# Reshaping a minibinder for RecO

Our target was the bacterial DNA repair protein RecO.

Target sequence: MTEHYTEAFVLDKSDFREHDGMVRLYTEELGKISARARGLKKILSKSSAHLEPFNFVRVRLMHMKSGYFQIIDVLPHHEISVRDKKKSTRHCGVLLAMAEFIDRMTRELHPDQYLWHIIKRLAEVEVDEATMYRFLLKAFGFDPQYATCNACACASVAHFLHDDHGFYCAECASKTGANAVSLV

Starting binder sequence: MSIAEIIKELKQAKRELREAIRIVREEMREAERRGGSRRERRRLRYILYDLIFDLDLAIIYIEAYEKELAQ

Folding the sequences together gives this model.
């Protein structure tokens, strides 16, 4: 068993049994992990309030011999979480989209210090969704600036499709009907 | 200055900002090779990451202004 103390960004929270939850976190130390949170569903749990998606936290984790993670303690990230209450509704929506995108695009236990920095800066600077996706895609190695449409090869890319990690112009993306994020 | 001349200057500014980003990335690689204390390496890395982020953001704002001028 190994203890970890790390900053983290909450990606997702789901139920586990009657009183517990499973939480996916992007952590500075470990990258993306899934962790069990005991008692998360109890009314008035402090952990429940801190572990909502797009929150920043400091967590104490136990890595069990069986291989899973358990959250032992959670505190709000003082510098970021105190400011969350003053963020606009639009910015909160961008951060939620960011959490969903990071969760989709990352694999577990693959820490990336540059990605972590980008996540923290995007919580700090209010930008639109397209800008957020451009920053994240650059961090993932898919720079939109040099991309061409996978269908027609034009340089006017407007979408990134999750399924093939490909860029598409607006016209070609509309024809696919596929699950995509907008870069414009 | 004409709109065409302004757009030309903005494109040049973007090229210079992209070159600055390349230089900062090279400095990050050189600094990691030089070593040093773990605390000093982390501090420098964050300064350089902040610089890259701000340069990229400036390019995005220039692009937004170019679109405004092209109307």
């Amino acid at each position: 068993m190994t203890e970890h103390y790390t900053e983290a960004f909450v990606l997702d929270k789901s139920d586990f049994r009657e009183h517990d939850g499973m939480v996916r976190l992007y952590t500075e130390e470990l990258g993306k992990i899934s962790a069990r949170a005991r008692g998360l569903k109890k009314i008035l749990s402090k952990s429940s309030a801190h572990l909502e998606p797009f929150n920043f936290v400091r967590v104490r984790l136990m890595h069990m011999k069986s291989g899973y993670f358990q959250i032992i303690d959670v505190l709000p990230h003082h510098e970021i979480s105190v400011r969350d209450k003053k963020k606009s509704t639009r910015h909160c929506g961008v951060l939620l989209a960011m959490a969903e995108f990071i969760d989709r695009m990352t694999r577990e236990l693959h820490p990336d210090q540059y990605l972590w920095h980008i996540i923290k800066r995007l919580a700090e600077v209010e930008v639109d969704e397209a800008t957020m996706y451009r920053f994240l895609l650059k961090a993932f190695g898919f720079d939109p600036q040099y991309a061409t449409c996978n269908a027609c090869a034009c340089a006017s890319v407007a979408h990134f499709l999750h399924d093939d990690h490909g860029f598409y112009c607006a016209e070609c993306a509309s024809k696919t009907g596929a699950n995509a994020v907008s870069l414009v | 200055m004409s709109i065409a001349e302004i757009i030309k200057e903005l494109k040049q500014a973007k090229r210079e900002l992209r070159e600055a980003i390349r230089i900062v990335r090279e400095e990050m690689r050189e600094a990691e090779r030089r070593g040093g204390s773990r605390r000093e390496r982390r501090r420098l890395r964050y300064i350089l990451y902040d610089l890259i982020f701000d340069l990229d953001l400036a390019i995005i704002y220039i692009e937004a202004y170019e679109k405004e001028l092209a109307q």

Every structure and outcome here was computed, so what we have is a model's prediction of binding, with nothing measured.

## 1. Arg18→Glu, Tyr46→Leu and Tyr49→Lys

We began with three substitutions. The binder's Arg18 hydrogen-bonded to RecO's Gln145, and Tyr46 to its Glu28, while Tyr49 lay against the target's Gln113, Tyr114 and His117.

The modelled interface deteriorated, and the binder could not be placed reliably. Losing two aromatic rings may have hurt, but so may the charge reversal.

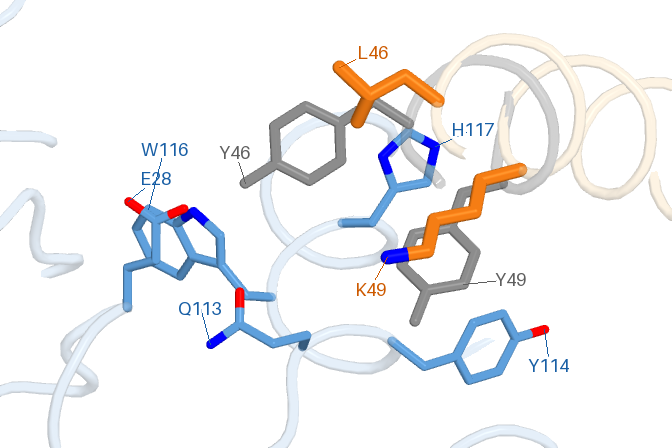
Tyr49→Lys and Tyr46→Leu near RecO's Glu28, Tyr114 and His117, with old side chains gray, new ones orange and target residues blue. Each close-up shows one of several predicted models, with close polar atoms joined by dashes; the text follows the consensus of the predictions, so the two can differ.

## 2. Asp50→Glu, Phe53→Met and Ile60→Leu

On the binder's second helix, Asp50 hydrogen-bonded to RecO's His117 and formed a salt bridge with its Arg121. Phe53 nestled among the target's Ile118, Arg121, Leu122 and Phe135, and Ile60 met its Thr131 and Phe135.

This variant's predicted interface deteriorated sharply, leaving no trustworthy arrangement. Perhaps flexible methionine could not stand in for a flat ring, though any of the three could be responsible.

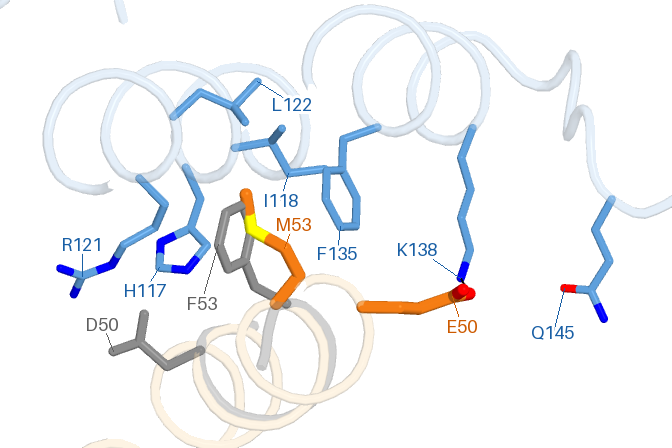
Phe53→Met and Asp50→Glu beside RecO's His117, Ile118, Arg121 and Phe135.

## 3. Leu57→Val

The binder's Leu57, one turn beyond Phe53, rested on RecO's Phe135.

With valine there, the modelled interface deteriorated badly, and the binder's position became uncertain. Valine is shorter and less comfortable in a helix, so it probably lost reach, local stability or both.

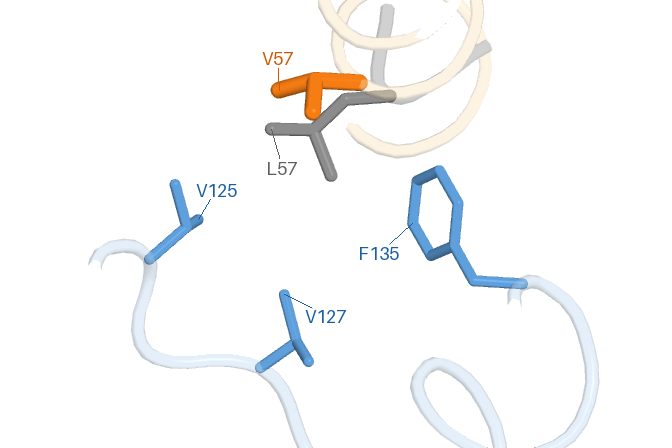
Leu57→Val with RecO's Val125, Val127 and Phe135.

## 4. Asp50→Glu, Phe53→Tyr and Leu57→Ala

Here the binder's link to RecO's His117 and Arg121 was lengthened, and two residues touching the target's Phe135 were replaced.

The result was a large deterioration, with no dependable model of the complex. After valine, we might suspect the still smaller alanine, although tyrosine also brought a hydroxyl to an oily patch.

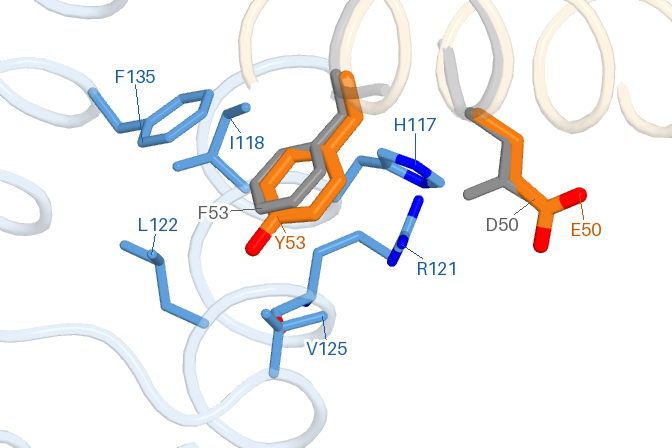
Phe53→Tyr and Asp50→Glu laid onto the earlier design's pose, near RecO's His117, Arg121 and Phe135.

## 5. Asp50→Asn

This substitution kept the size of the binder residue facing RecO's His117 and Arg121 but removed its charge.

The modelled interface held about level, so the starting design remained the running best. Asn50 hydrogen-bonded to both partners, suggesting that the salt bridge was dispensable. Nearby, the binder's Tyr46 gained contact with RecO's His117, while Tyr49 lost the target's Gln113.

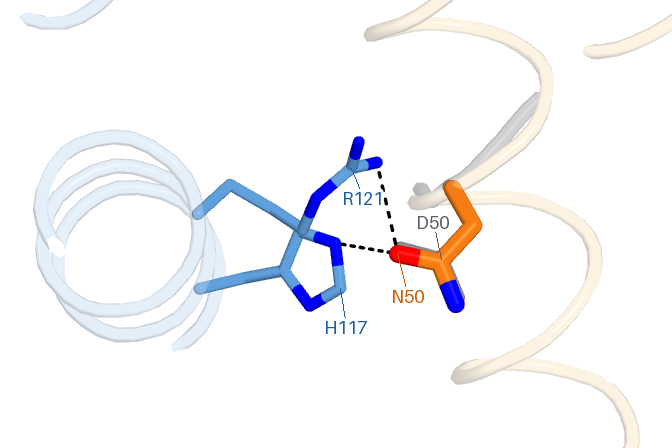
Asp50→Asn facing RecO's His117 and Arg121.

## 6. Glu26→Ala, Arg45→Thr and Ile52→Met

Glu26, on the binder's first helix, had no lasting target contact. On the second, Arg45 hydrogen-bonded to RecO's Gln113, and Ile52 grazed its Tyr114.

The modelled interface improved, and this variant became the running best. Ala26 still had no steady partner, Thr45 only brushed RecO's Gln113, and Met52 skimmed its Tyr114 and Lys138. Elsewhere, the binder's Arg25 gained a salt bridge to RecO's Asp143 while approaching the like-charged Lys138. The binder's Tyr46 settled against Gln113, and its Arg18 largely let go of the target's Gln145. These mixed changes did not single out a cause.

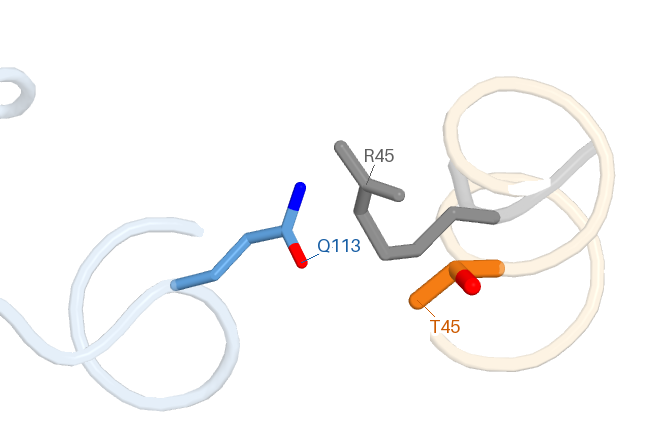
Arg45→Thr beside RecO's Gln113.

## 7. Tyr49→Ile and Leu57→Met

In the new running best, Tyr49 still covered RecO's Gln113, Tyr114 and His117, and Leu57 still met its Phe135.

The predicted interface deteriorated steeply, and no clear docking emerged. Both replacements were hydrophobic, so shape apparently mattered at one or both sites.

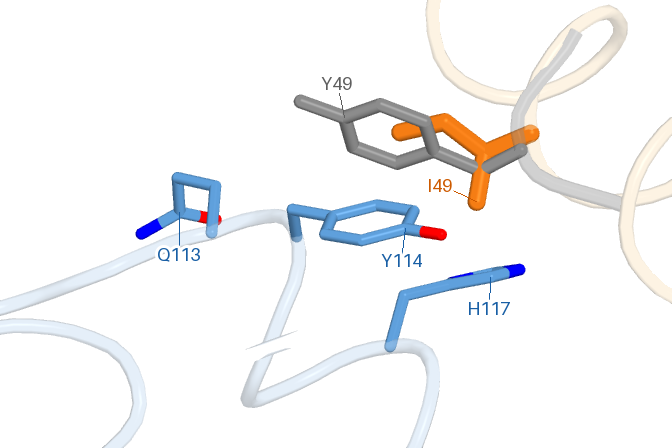
Tyr49→Ile against RecO's Gln113, Tyr114 and His117.

## 8. Arg18→Pro and Phe53→Gln

By now the binder's Arg18 scarcely reached RecO's Gln145, whereas Phe53 remained lodged among the target's Ile118, Arg121, Leu122 and Phe135.

We saw a severe deterioration, with the modelled placement left in doubt. Proline could have disrupted the first helix, and polar glutamine probably suited the hydrophobic patch poorly. We could not separate the two.

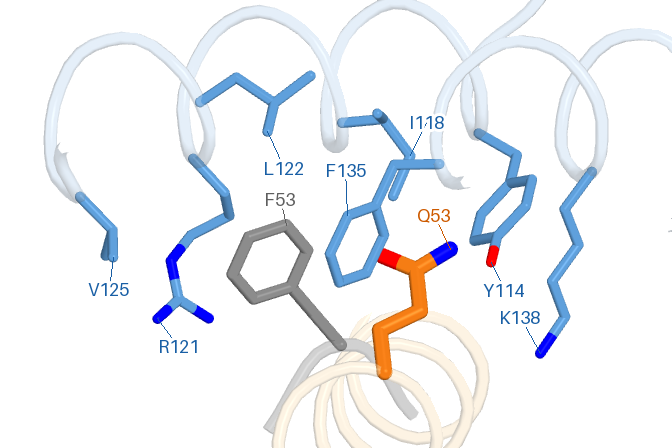
Phe53→Gln laid onto the earlier design's pose, among RecO's Ile118, Leu122 and Phe135.

## 9. Thr45→Arg and Tyr46→Asn

The binder's Thr45, in faint contact with RecO's Gln113, returned to arginine. Its neighbour Tyr46 had hydrogen-bonded to the target's Glu28 and leaned on Gln113.

Together these improved the modelled interface, and both were carried forward. Arg45 and Asn46 only grazed RecO's Gln113 and His117, respectively. However, the binder's Met52 now pressed on the target's Tyr114, and Phe53 reached its Val125, while the binder's Arg25 left both Asp143 and Lys138. One reading is that the helix settled more snugly onto the hydrophobic patch.

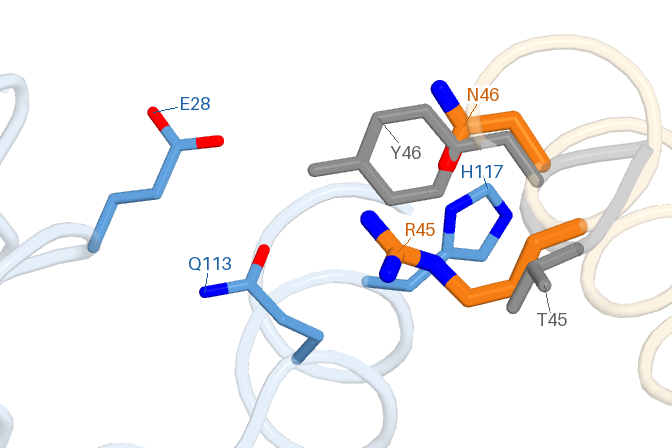
Tyr46→Asn and Thr45→Arg near RecO's Glu28, Gln113 and His117.

## 10. Arg42→Glu

Next came a charge reversal at the binder's Arg42, which formed a salt bridge with RecO's Glu28.

The predicted interface was essentially unchanged, and the running best stayed. Glu42 found no regular partner, so that bridge seemed to contribute little.

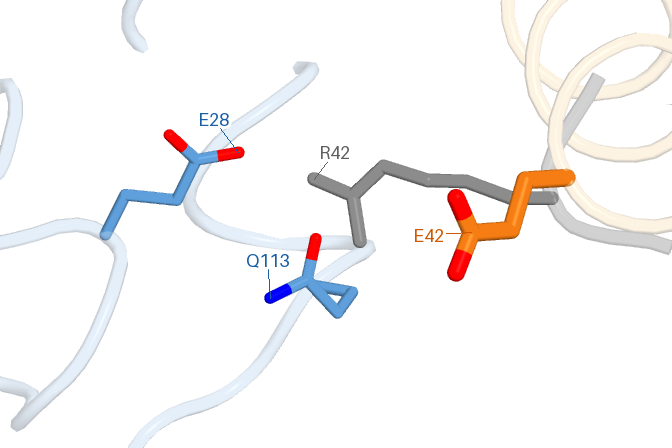
Arg42→Glu with RecO's Glu28 and Gln113.

## 11. Tyr49→Leu, Asp50→Lys and Asp54→Val

The binder's Tyr49 sat against RecO's Tyr114 and His117. Asp50 hydrogen-bonded to that histidine, and both aspartates paired with the target's Arg121.

The modelled interface deteriorated greatly, without a credible bound position. Removing both acids and putting a positive charge beside Arg121 was plausibly costly, as was losing the ring.

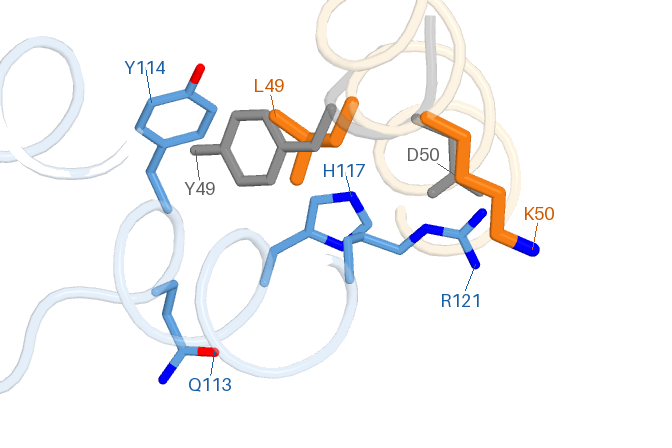
Tyr49→Leu and Asp50→Lys beside RecO's Tyr114, His117 and Arg121.

## 12. Asn46→Glu, Tyr49→Trp and Asp50→Ser

All three binder residues touched RecO's His117, Asn46 only lightly. Tyr49 also met the target's Tyr114, and Asp50 its Arg121.

On balance the modelled interface neither improved nor deteriorated, and the variant was not kept. Glu46 still only brushed His117, Trp49 spanned RecO's Gln113, Tyr114 and His117, and Ser50 hydrogen-bonded to His117 without holding Arg121. The binder's Arg45 gained a hydrogen bond to Gln113, while its Met52 eased off Tyr114. Gains and losses may have cancelled.

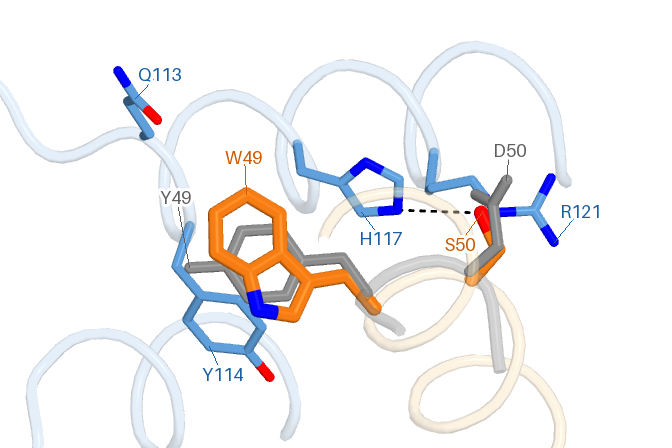
Tyr49→Trp and Asp50→Ser with RecO's Gln113, Tyr114, His117 and Arg121.

## 13. Asp50→Gln and Phe53→Tyr

In the running best, Asp50 held RecO's His117 and Arg121, and Phe53 contacted the target's Ile118, Arg121, Leu122, Val125 and Phe135.

A steep deterioration followed, and the model could not seat the binder convincingly. Both variants carrying Tyr53 had now fared badly, consistent with an unwelcome hydroxyl, but both had also lengthened residue 50.

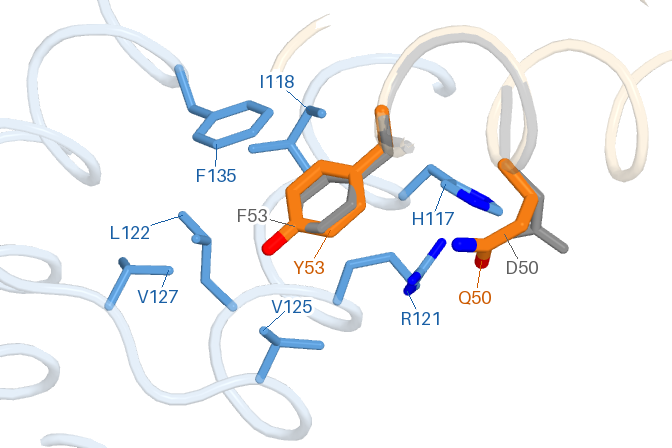
Phe53→Tyr and Asp50→Gln laid onto the earlier design's pose, near RecO's His117, Arg121, Val125 and Phe135.

## 14. Tyr49→Arg

This variant changed only the binder's ring lying on RecO's Tyr114 and His117.

The modelled interface deteriorated heavily. Arg49 touched the same target residues, although the binder's Met52 lost its hold on Tyr114. The contacts alone did not explain the drop; perhaps a flexible, charged chain was a poor replacement for an aromatic face.

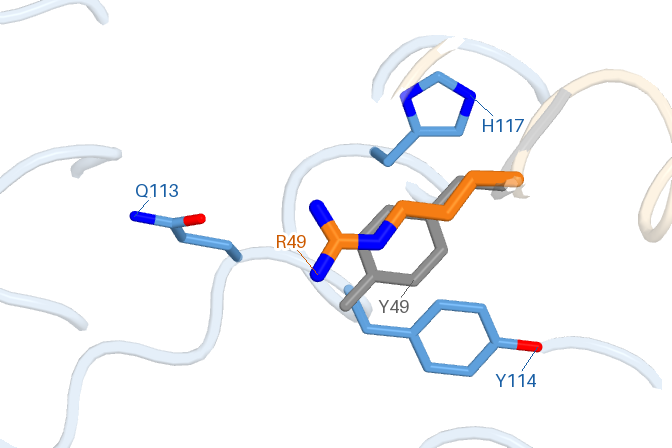
Tyr49→Arg near RecO's Gln113, Tyr114 and His117.

## 15. Tyr49→Trp

The same binder tyrosine, resting on RecO's Tyr114 and His117, now became tryptophan.

The modelled interface improved, giving a new running best. Trp49 kept both contacts and added the target's Gln113, probably because its larger ring system covered more surface. The binder's Met52 slipped off Tyr114 here too, so that loss was unlikely to explain arginine's result by itself.

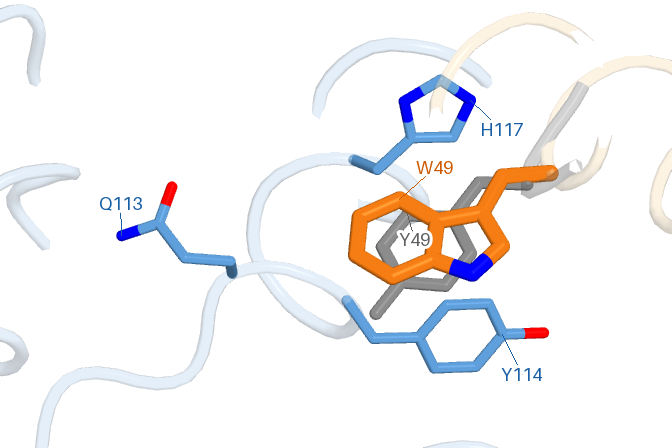
Tyr49→Trp near RecO's Gln113, Tyr114 and His117.

## What RecO wants from a binder

That last variant was the best overall, with a predicted interface greatly improved over the start. It carried Glu26→Ala, Tyr46→Asn, Tyr49→Trp and Ile52→Met.

Final binder sequence: MSIAEIIKELKQAKRELREAIRIVRAEMREAERRGGSRRERRRLRNILWDLMFDLDLAIIYIEAYEKELAQ

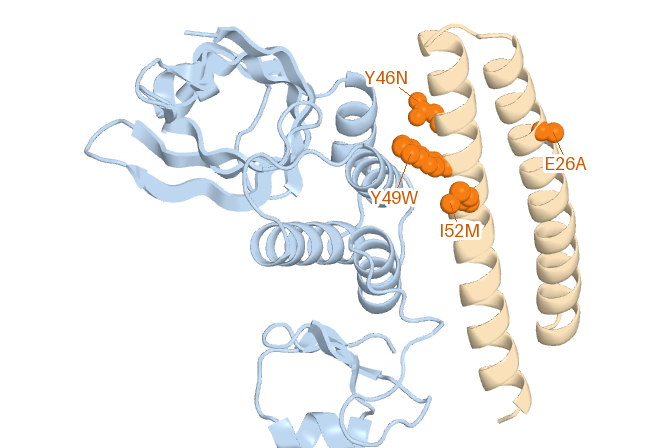
The final complex, with RecO pale blue, the binder pale orange and side chains that differ from the start as orange spheres.

So what should we take away? The predictions favored an interface carried by the binder's second helix. They preferred a broad aromatic at 49, with tryptophan ahead of tyrosine, and leucine at 57 against RecO's Phe135. Phenylalanine at 53 filled the hydrophobic patch, and every variant replacing it fared far worse, though none changed it alone.

Around that core, the predictions favored a short polar residue at 50, either aspartate or asparagine. The binder's Asp54 and Asp56 paired with RecO's Arg121 and Lys138, respectively, but neither was tested separately.

The clearest things to avoid were arginine at 49 and valine at 57. Less certainly, because they came in combinations, the predictions also disfavored other nonaromatic residues at 49, longer side chains at 50, and alanine or methionine at 57.